The target was a DUF1987 domain-containing protein from a Bacteroidota bacterium, and the sequence used may represent only one domain of it. Its binding site was a largely helical surface, with a hydrophobic patch bordered by acidic and basic side chains. The starting design was a 66-residue minibinder of three helices.

Target sequence: MENLIIASTLKSPGVNFNTNGDLLISGKSIPEDSNNYYKPLFVWLEEFRKTSPPAVNLTLKLEYMNTSSVRIILKFLQNLVAMSKENVKLKITWVYDFDDDDICEQGEIIQESIKYPIEMVEHRA

Starting binder sequence: MRRRRRRRERRIAFILEIILFLYEDAEENGDDDEDVEAIERMFERAKREGFEDALKLLRRFLKRRR

Co-folded model of the target and the binder:
Amino acid sequence: MENLIIASTLKSPGVNFNTNGDLLISGKSIPEDSNNYYKPLFVWLEEFRKTSPPAVNLTLKLEYMNTSSVRIILKFLQNLVAMSKENVKLKITWVYDFDDDDICEQGEIIQESIKYPIEMVEHRA
Amino acid sequence: MRRRRRRRERRIAFILEIILFLYEDAEENGDDDEDVEAIERMFERAKREGFEDALKLLRRFLKRRR
Repeated sequence: MENLIIASTLKSPGVNFNTNGDLLISGKSIPEDSNNYYKPLFVWLEEFRKTSPPAVNLTLKLEYMNTSSVRIILKFLQNLVAMSKENVKLKITWVYDFDDDDICEQGEIIQESIKYPIEMVEHRA
Repeated sequence: MRRRRRRRERRIAFILEIILFLYEDAEENGDDDEDVEAIERMFERAKREGFEDALKLLRRFLKRRR
């Protein structure tokens, strides 16, 4: 299987999923059809899961998410948490700008929802 | 004070979106214990933020889904 690389746009995030287990989603997520945009990420993750990876390190650097993106990100995180119960070491990192309290709080609330540790990392320019 | 109330309301609205997702997920996949427990955690979090505001926002969510 190959890496998944999608360039960011003004309305859709960038994706850099490496077969070594380093996964990155970054930018603004306000796609018109969120299910269609994110479908390749779920397809890739299922194929990756079948390779029995020892570890997954997901970094989320989301500047904004519309409602449909929140739901899809939650589903993606649920899939990762399920993988962690199958001998996969999972680390989730949530990056937020130091002055963006809303994004920071969203990461904290998502962590509470999935009941899995998320490392909150402040970004200073 | 107006800014703090708006920020709190945004948090509550975000929590309610998560509850809605978890509820729909539980219905689609059966009543998974993990989804039910997550719904309970999120409901308690919304009440801690502001019970009356949470009820008000929940009513708006239900009207939109009809």

On the target, V70, L74, I109 and I110 formed the hydrophobic patch, flanked by R71 and K75 in one direction and by D101, D102, E105 and E112 in the other. All structures and binding outcomes described here were computed, and none was measured experimentally. Each mutant was built from, and compared with, the best design so far, termed the incumbent.

## Mutant 1: R10K and F14Q

Predicted affinity after R10K and F14Q was greatly reduced. In the incumbent, the binder's R10 formed a salt bridge with target D102, and F14 lay against V70, Q106, I109 and I110. The mutant could not be placed with confidence. Lysine preserves the charge, whereas glutamine puts a polar amide on a mostly hydrophobic surface, so F14Q was the likelier cause, although the two were not separated.

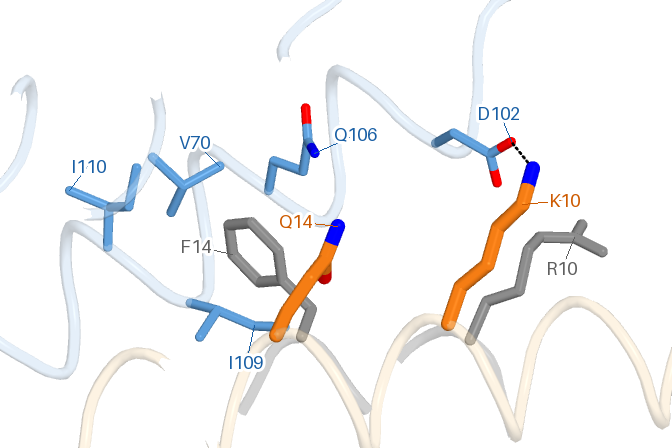
R10K and F14Q near target V70, D102, Q106, I109 and I110, with old side chains in gray, new ones in orange and target residues in blue. Throughout, dashed lines are the polar contacts of just the one model drawn; the description keeps to bonds found in a majority of the models.

## Mutant 2: E17M and R45Q

At first pass, E17M with R45Q seemed to hurt predicted binding. M17 kept the contact with target T67 and added V70, but gave up the salt bridge to R71, which the binder's D25 took up. Q45 only grazed target I109 and E112, where arginine had paired with E112. The added hydrophobic contact apparently did not repay the loss of the two original charge pairs.

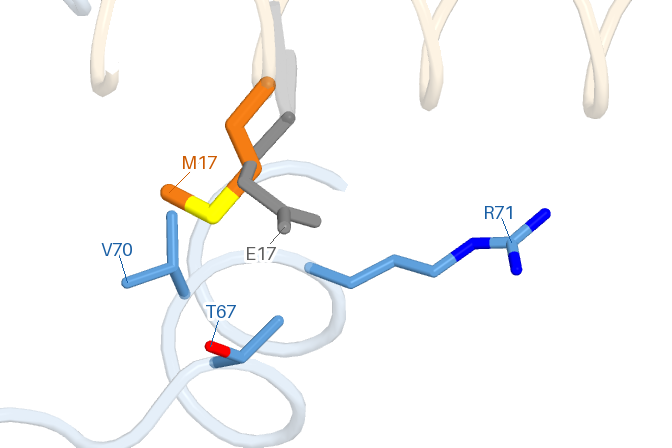
E17M beside target T67, V70 and R71.

## Mutant 3: R11L

Set against the incumbent, the R11L mutant was predicted to bind far more weakly. Arginine had rested on target E105 and I109 while forming a salt bridge with E105, and leucine retained only the packing against E105. The binder's R7 also moved from target D101 to D102, and R45 gained a bridge to E105. This single change suggested that position 11 needed both length and positive charge beside the acidic patch.

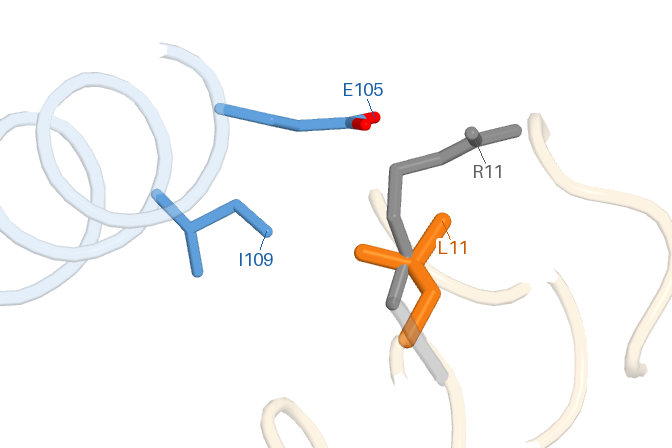
R11L with target E105 and I109.

## Mutant 4: R41N

For this binder, R41N severely hindered predicted binding. R41, on the second helix, had hydrogen-bonded to the backbone of target E112 and S113 and lain against K115, despite their like charges. The shorter asparagine scarcely reached E112 or K115, and a new salt bridge from the binder's E37 to K115 did not compensate. Arginine probably suited this spot because it could reach the backbone carbonyls at the end of the target helix.

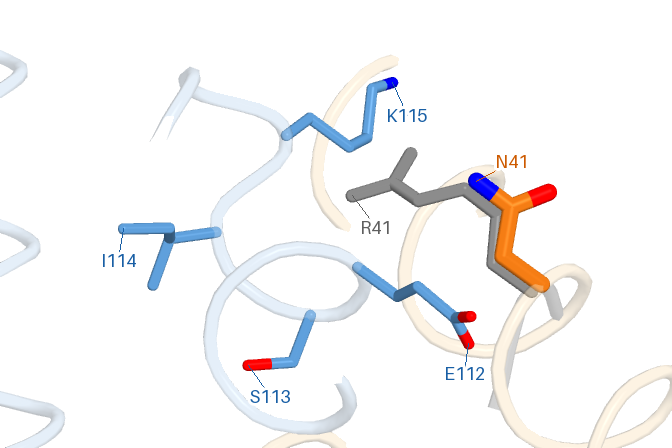
R41N next to target E112, S113, I114 and K115.

## Mutant 5: L22K and E24K

Under L22K and E24K, modelled affinity fell steeply. The binder's L22 had lightly touched target Q78 and S113, and E24 had formed a salt bridge with R71. No reliable binding arrangement emerged for the mutant. Reversing the charge opposite R71 could have turned attraction into repulsion, and lysine at position 22 may have disturbed hydrophobic packing. Either might have been responsible.

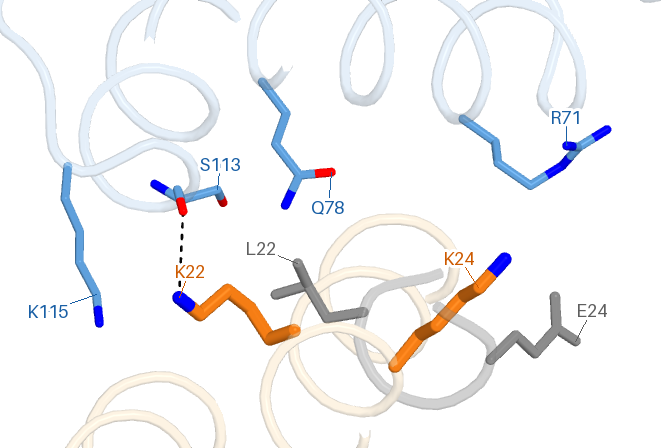
L22K and E24K with target R71, Q78, S113 and K115.

## Mutant 6: K56D

K56D seemed to leave predicted affinity intact. The position lay on the binder's third helix, and neither lysine nor aspartate made a lasting contact with the target. Distance from the interface presumably explained why even a charge reversal was tolerated.

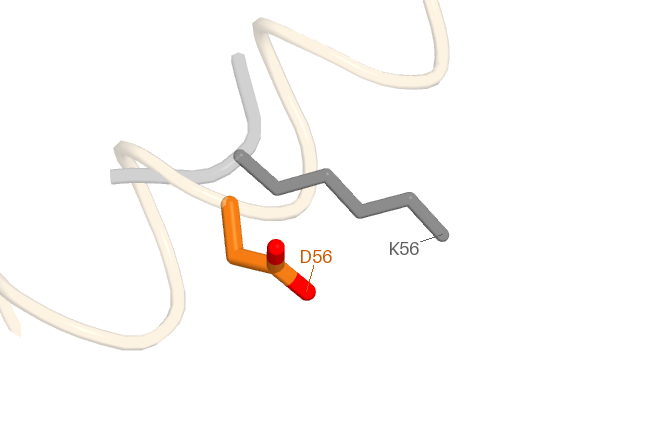
K56D, with no target residue close enough to be drawn.

## Mutant 7: R41Q and R45L

Computed affinity after R41Q and R45L was reduced. Neither new side chain held a steady contact, so the backbone hydrogen bonds to target E112 and S113 and the salt bridge to E112 were gone. The binder shifted, with its R7 leaving target D101 and E105 for D102, and its R10 meeting Y64. The two arginines had probably helped fix the second helix in place.

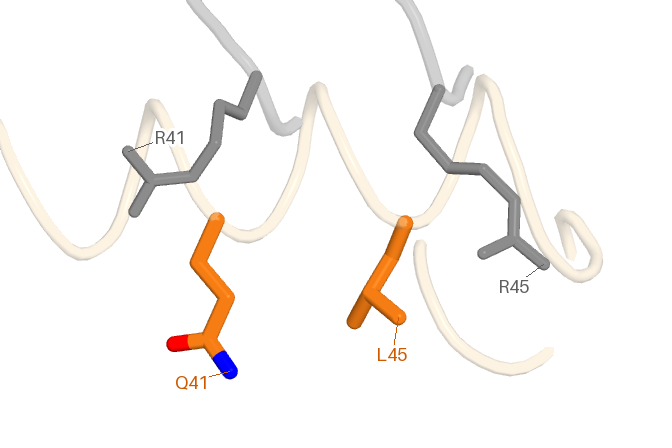
R41Q and R45L, with the old binder laid onto the new pose and no target residue near enough to be drawn.

## Mutant 8: F21W and L22I

On a first reading, F21W with L22I seemed to hurt predicted binding badly. The binder's F21 had sat against target R71, L74, K75 and Q78, with L22 at the margin of the interface, and the mutant yielded no dependable pose. Tryptophan may have been too bulky for this surface, or the β-branched isoleucine may have packed poorly at position 22.

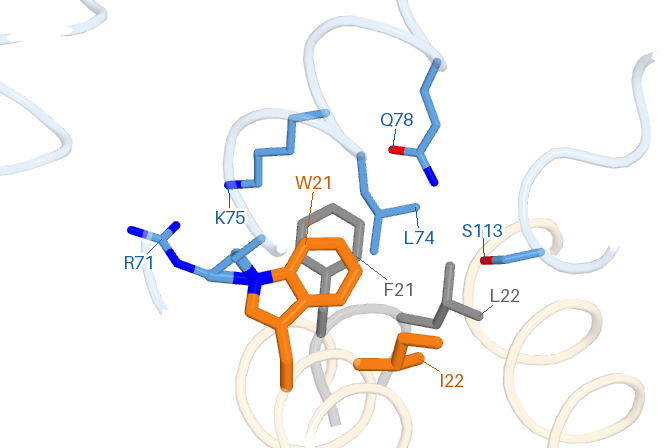
F21W and L22I among target R71, L74, K75, Q78 and S113.

## Mutant 9: F21I and D25Q

Compared with the incumbent, the mutant carrying F21I and D25Q was predicted to bind more tightly. I21 kept the contacts with target R71 and L74 and exchanged K75 and Q78 for V70. Q25 hydrogen-bonded to target Q78, which aspartate had only brushed, and the binder's E17 gained a hydrogen bond to T67. A compact aliphatic group plausibly fitted the hydrophobic patch while the longer amide reached its polar edge, but neither change could be credited alone. Both were carried forward in the new incumbent.

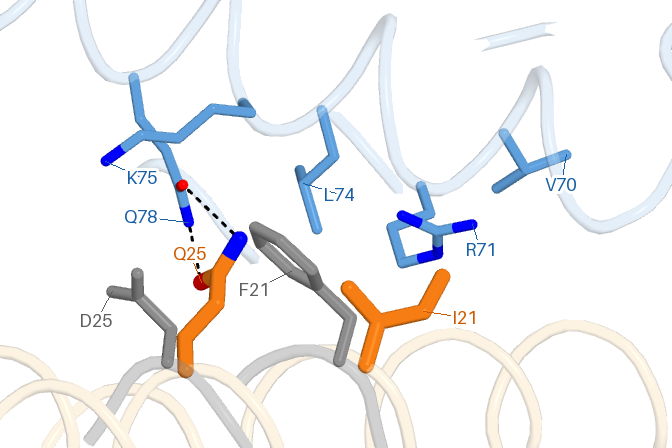
F21I and D25Q facing target V70, R71, L74, K75 and Q78.

## Mutant 10: E17P and Q25E

In this binder, E17P with Q25E strongly hindered modelled binding. E17 and Q25 had hydrogen-bonded to target T67 and Q78 respectively, and the mutant had no trustworthy placement. Proline lacks the backbone amide hydrogen needed within a helix, so distortion of the first helix was a likely cause. The loss of the side-chain hydrogen-bond donor at position 25 may also have contributed.

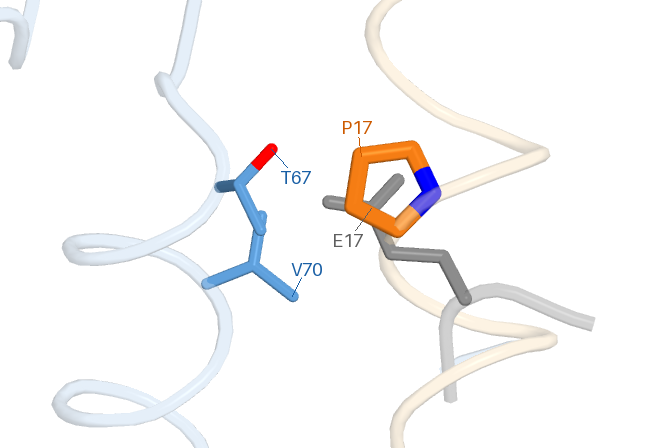
E17P beside target T67 and V70.

## Mutant 11: E17L and R41A

Under E17L and R41A, expected affinity went down. L17 rested on target T67 and V70 but could not hydrogen-bond to T67. A41 made only glancing contact with target E112, losing the backbone hydrogen bonds, while the binder's E37 again paired with K115. The earlier R41N result made position 41 a reasonable suspect, leaving the effect of leucine itself uncertain.

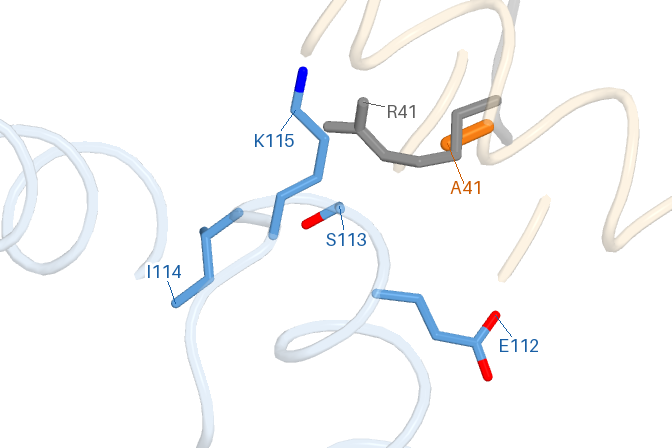
R41A near target E112, S113, I114 and K115.

## Mutant 12: E34D

E34D appeared to leave computed affinity essentially intact. The binder's glutamate had formed a salt bridge with target K85, whereas aspartate, one methylene shorter, hardly reached it. This peripheral pair therefore seemed to contribute little, and the incumbent was retained.

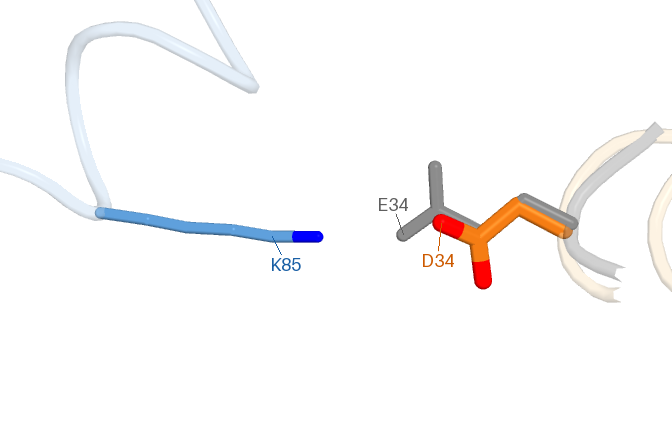
E34D opposite target K85.

## Mutant 13: I12M

Predicted affinity after I12M was improved. Neither isoleucine nor methionine at this position on the binder's first helix made steady contact with the target, so the contacts did not explain the gain. Methionine generally favors helices more than isoleucine does, and an effect on the binder's own fold was possible. The mutant became the incumbent, with M12 joining I21 and Q25.

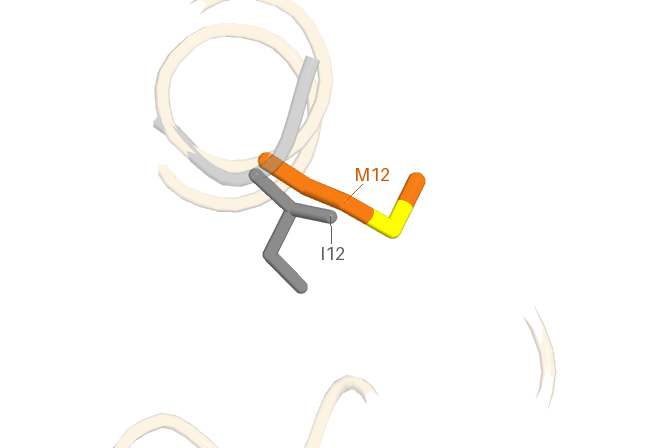
I12M, with no target residue within drawing distance.

## Mutant 14: R41N

Tried on the updated incumbent, R41N seemed to hurt predicted binding. This time asparagine kept a hydrogen bond to the backbone of target E112 and the packing against K115, but lost the bond to S113. The binder's E37 once more bridged to K115. The penalty was milder than before, consistent with partial retention of the contacts, yet arginine remained preferable.

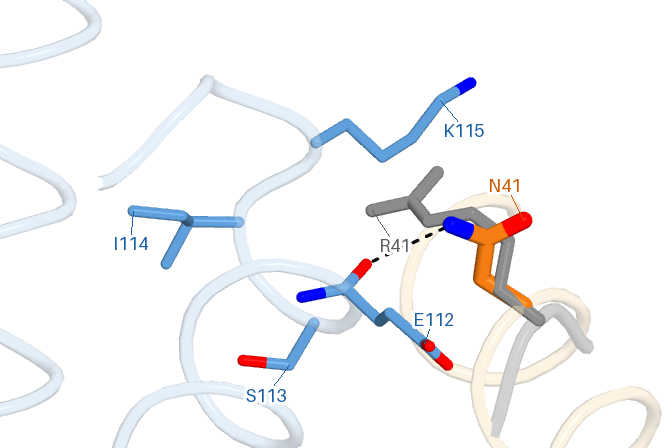
R41N alongside target E112, S113, I114 and K115.

## Mutant 15: N29K and A38G

Relative to the incumbent, the mutant with N29K and A38G was expected to bind more weakly. N29 had made no stable contact, but lysine brought a positive charge close to target K75. G38, like alanine, only skimmed target S113. Repulsion and the helix-weakening effect of glycine could each have outweighed the new packing of the binder's I18 and L22 on target L74, and of M42 on I109.

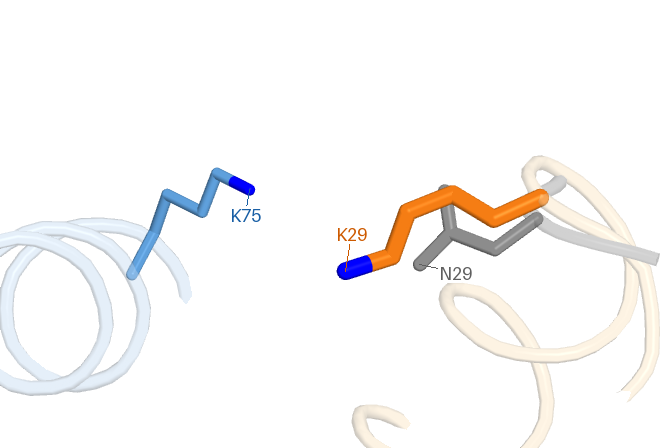
N29K near target K75.

## Mutant 16: I18V

For this binder, I18V was predicted to be roughly neutral. Isoleucine had made light contact with target V70, L74, I109, I110 and S113, and valine still brushed L74, I109 and S113. With such loose packing, removing one carbon apparently cost little. The change was not kept.

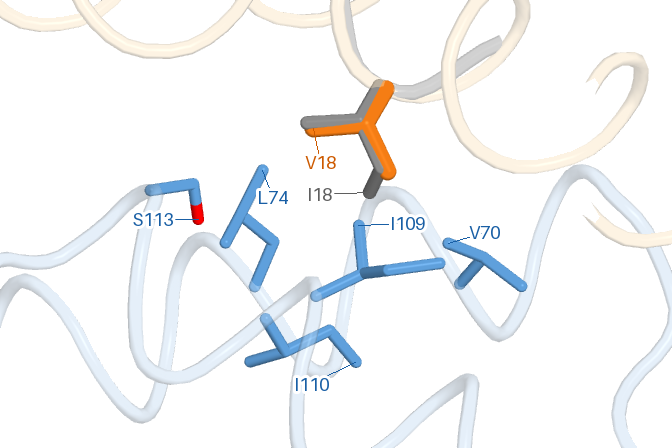
I18V facing target V70, L74, I109, I110 and S113.

## The best design and the target's preferences

The best design was mutant 13, which differed from the start by I12M, F21I and D25Q. It ranked far above the starting design in predicted binding, and its interface was modelled with confidence.

Final binder sequence: MRRRRRRRERRMAFILEIILILYEQAEENGDDDEDVEAIERMFERAKREGFEDALKLLRRFLKRRR

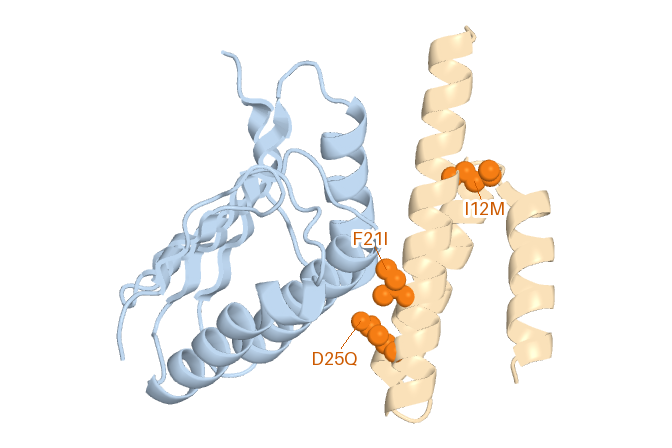
The whole final complex, with the target in pale blue, the binder in pale orange and side chains that differ from the start as orange spheres.

The predictions favored a hydrophobic center on the binder's first helix, with F14, I15 and I21 together covering target V70, L74, I109 and I110. Beside it, they favored hydrogen-bonding side chains, E17 for target T67 and Q25 for Q78, and the acidic E24 opposite R71. Several of these were varied only in pairs, so their individual worth remained uncertain. Methionine was preferred at position 12 despite having no steady target contact.

The clearest preferences were for arginine at binder position 11, paired with target E105, and at position 41, reaching the backbone of E112 and S113. Further arginines at positions 7, 10, 45 and 48 met the target's D101, D102, E105 and E112. Binder positions 18, 34 and 56 tolerated the changes tried.

Above all, the predictions argued against replacing R11 or R41 with shorter, uncharged residues. More tentatively, they disfavored a polar residue at position 14, tryptophan at 21, proline or glycine within the binder's helices, and positive charge facing the target's R71 or K75.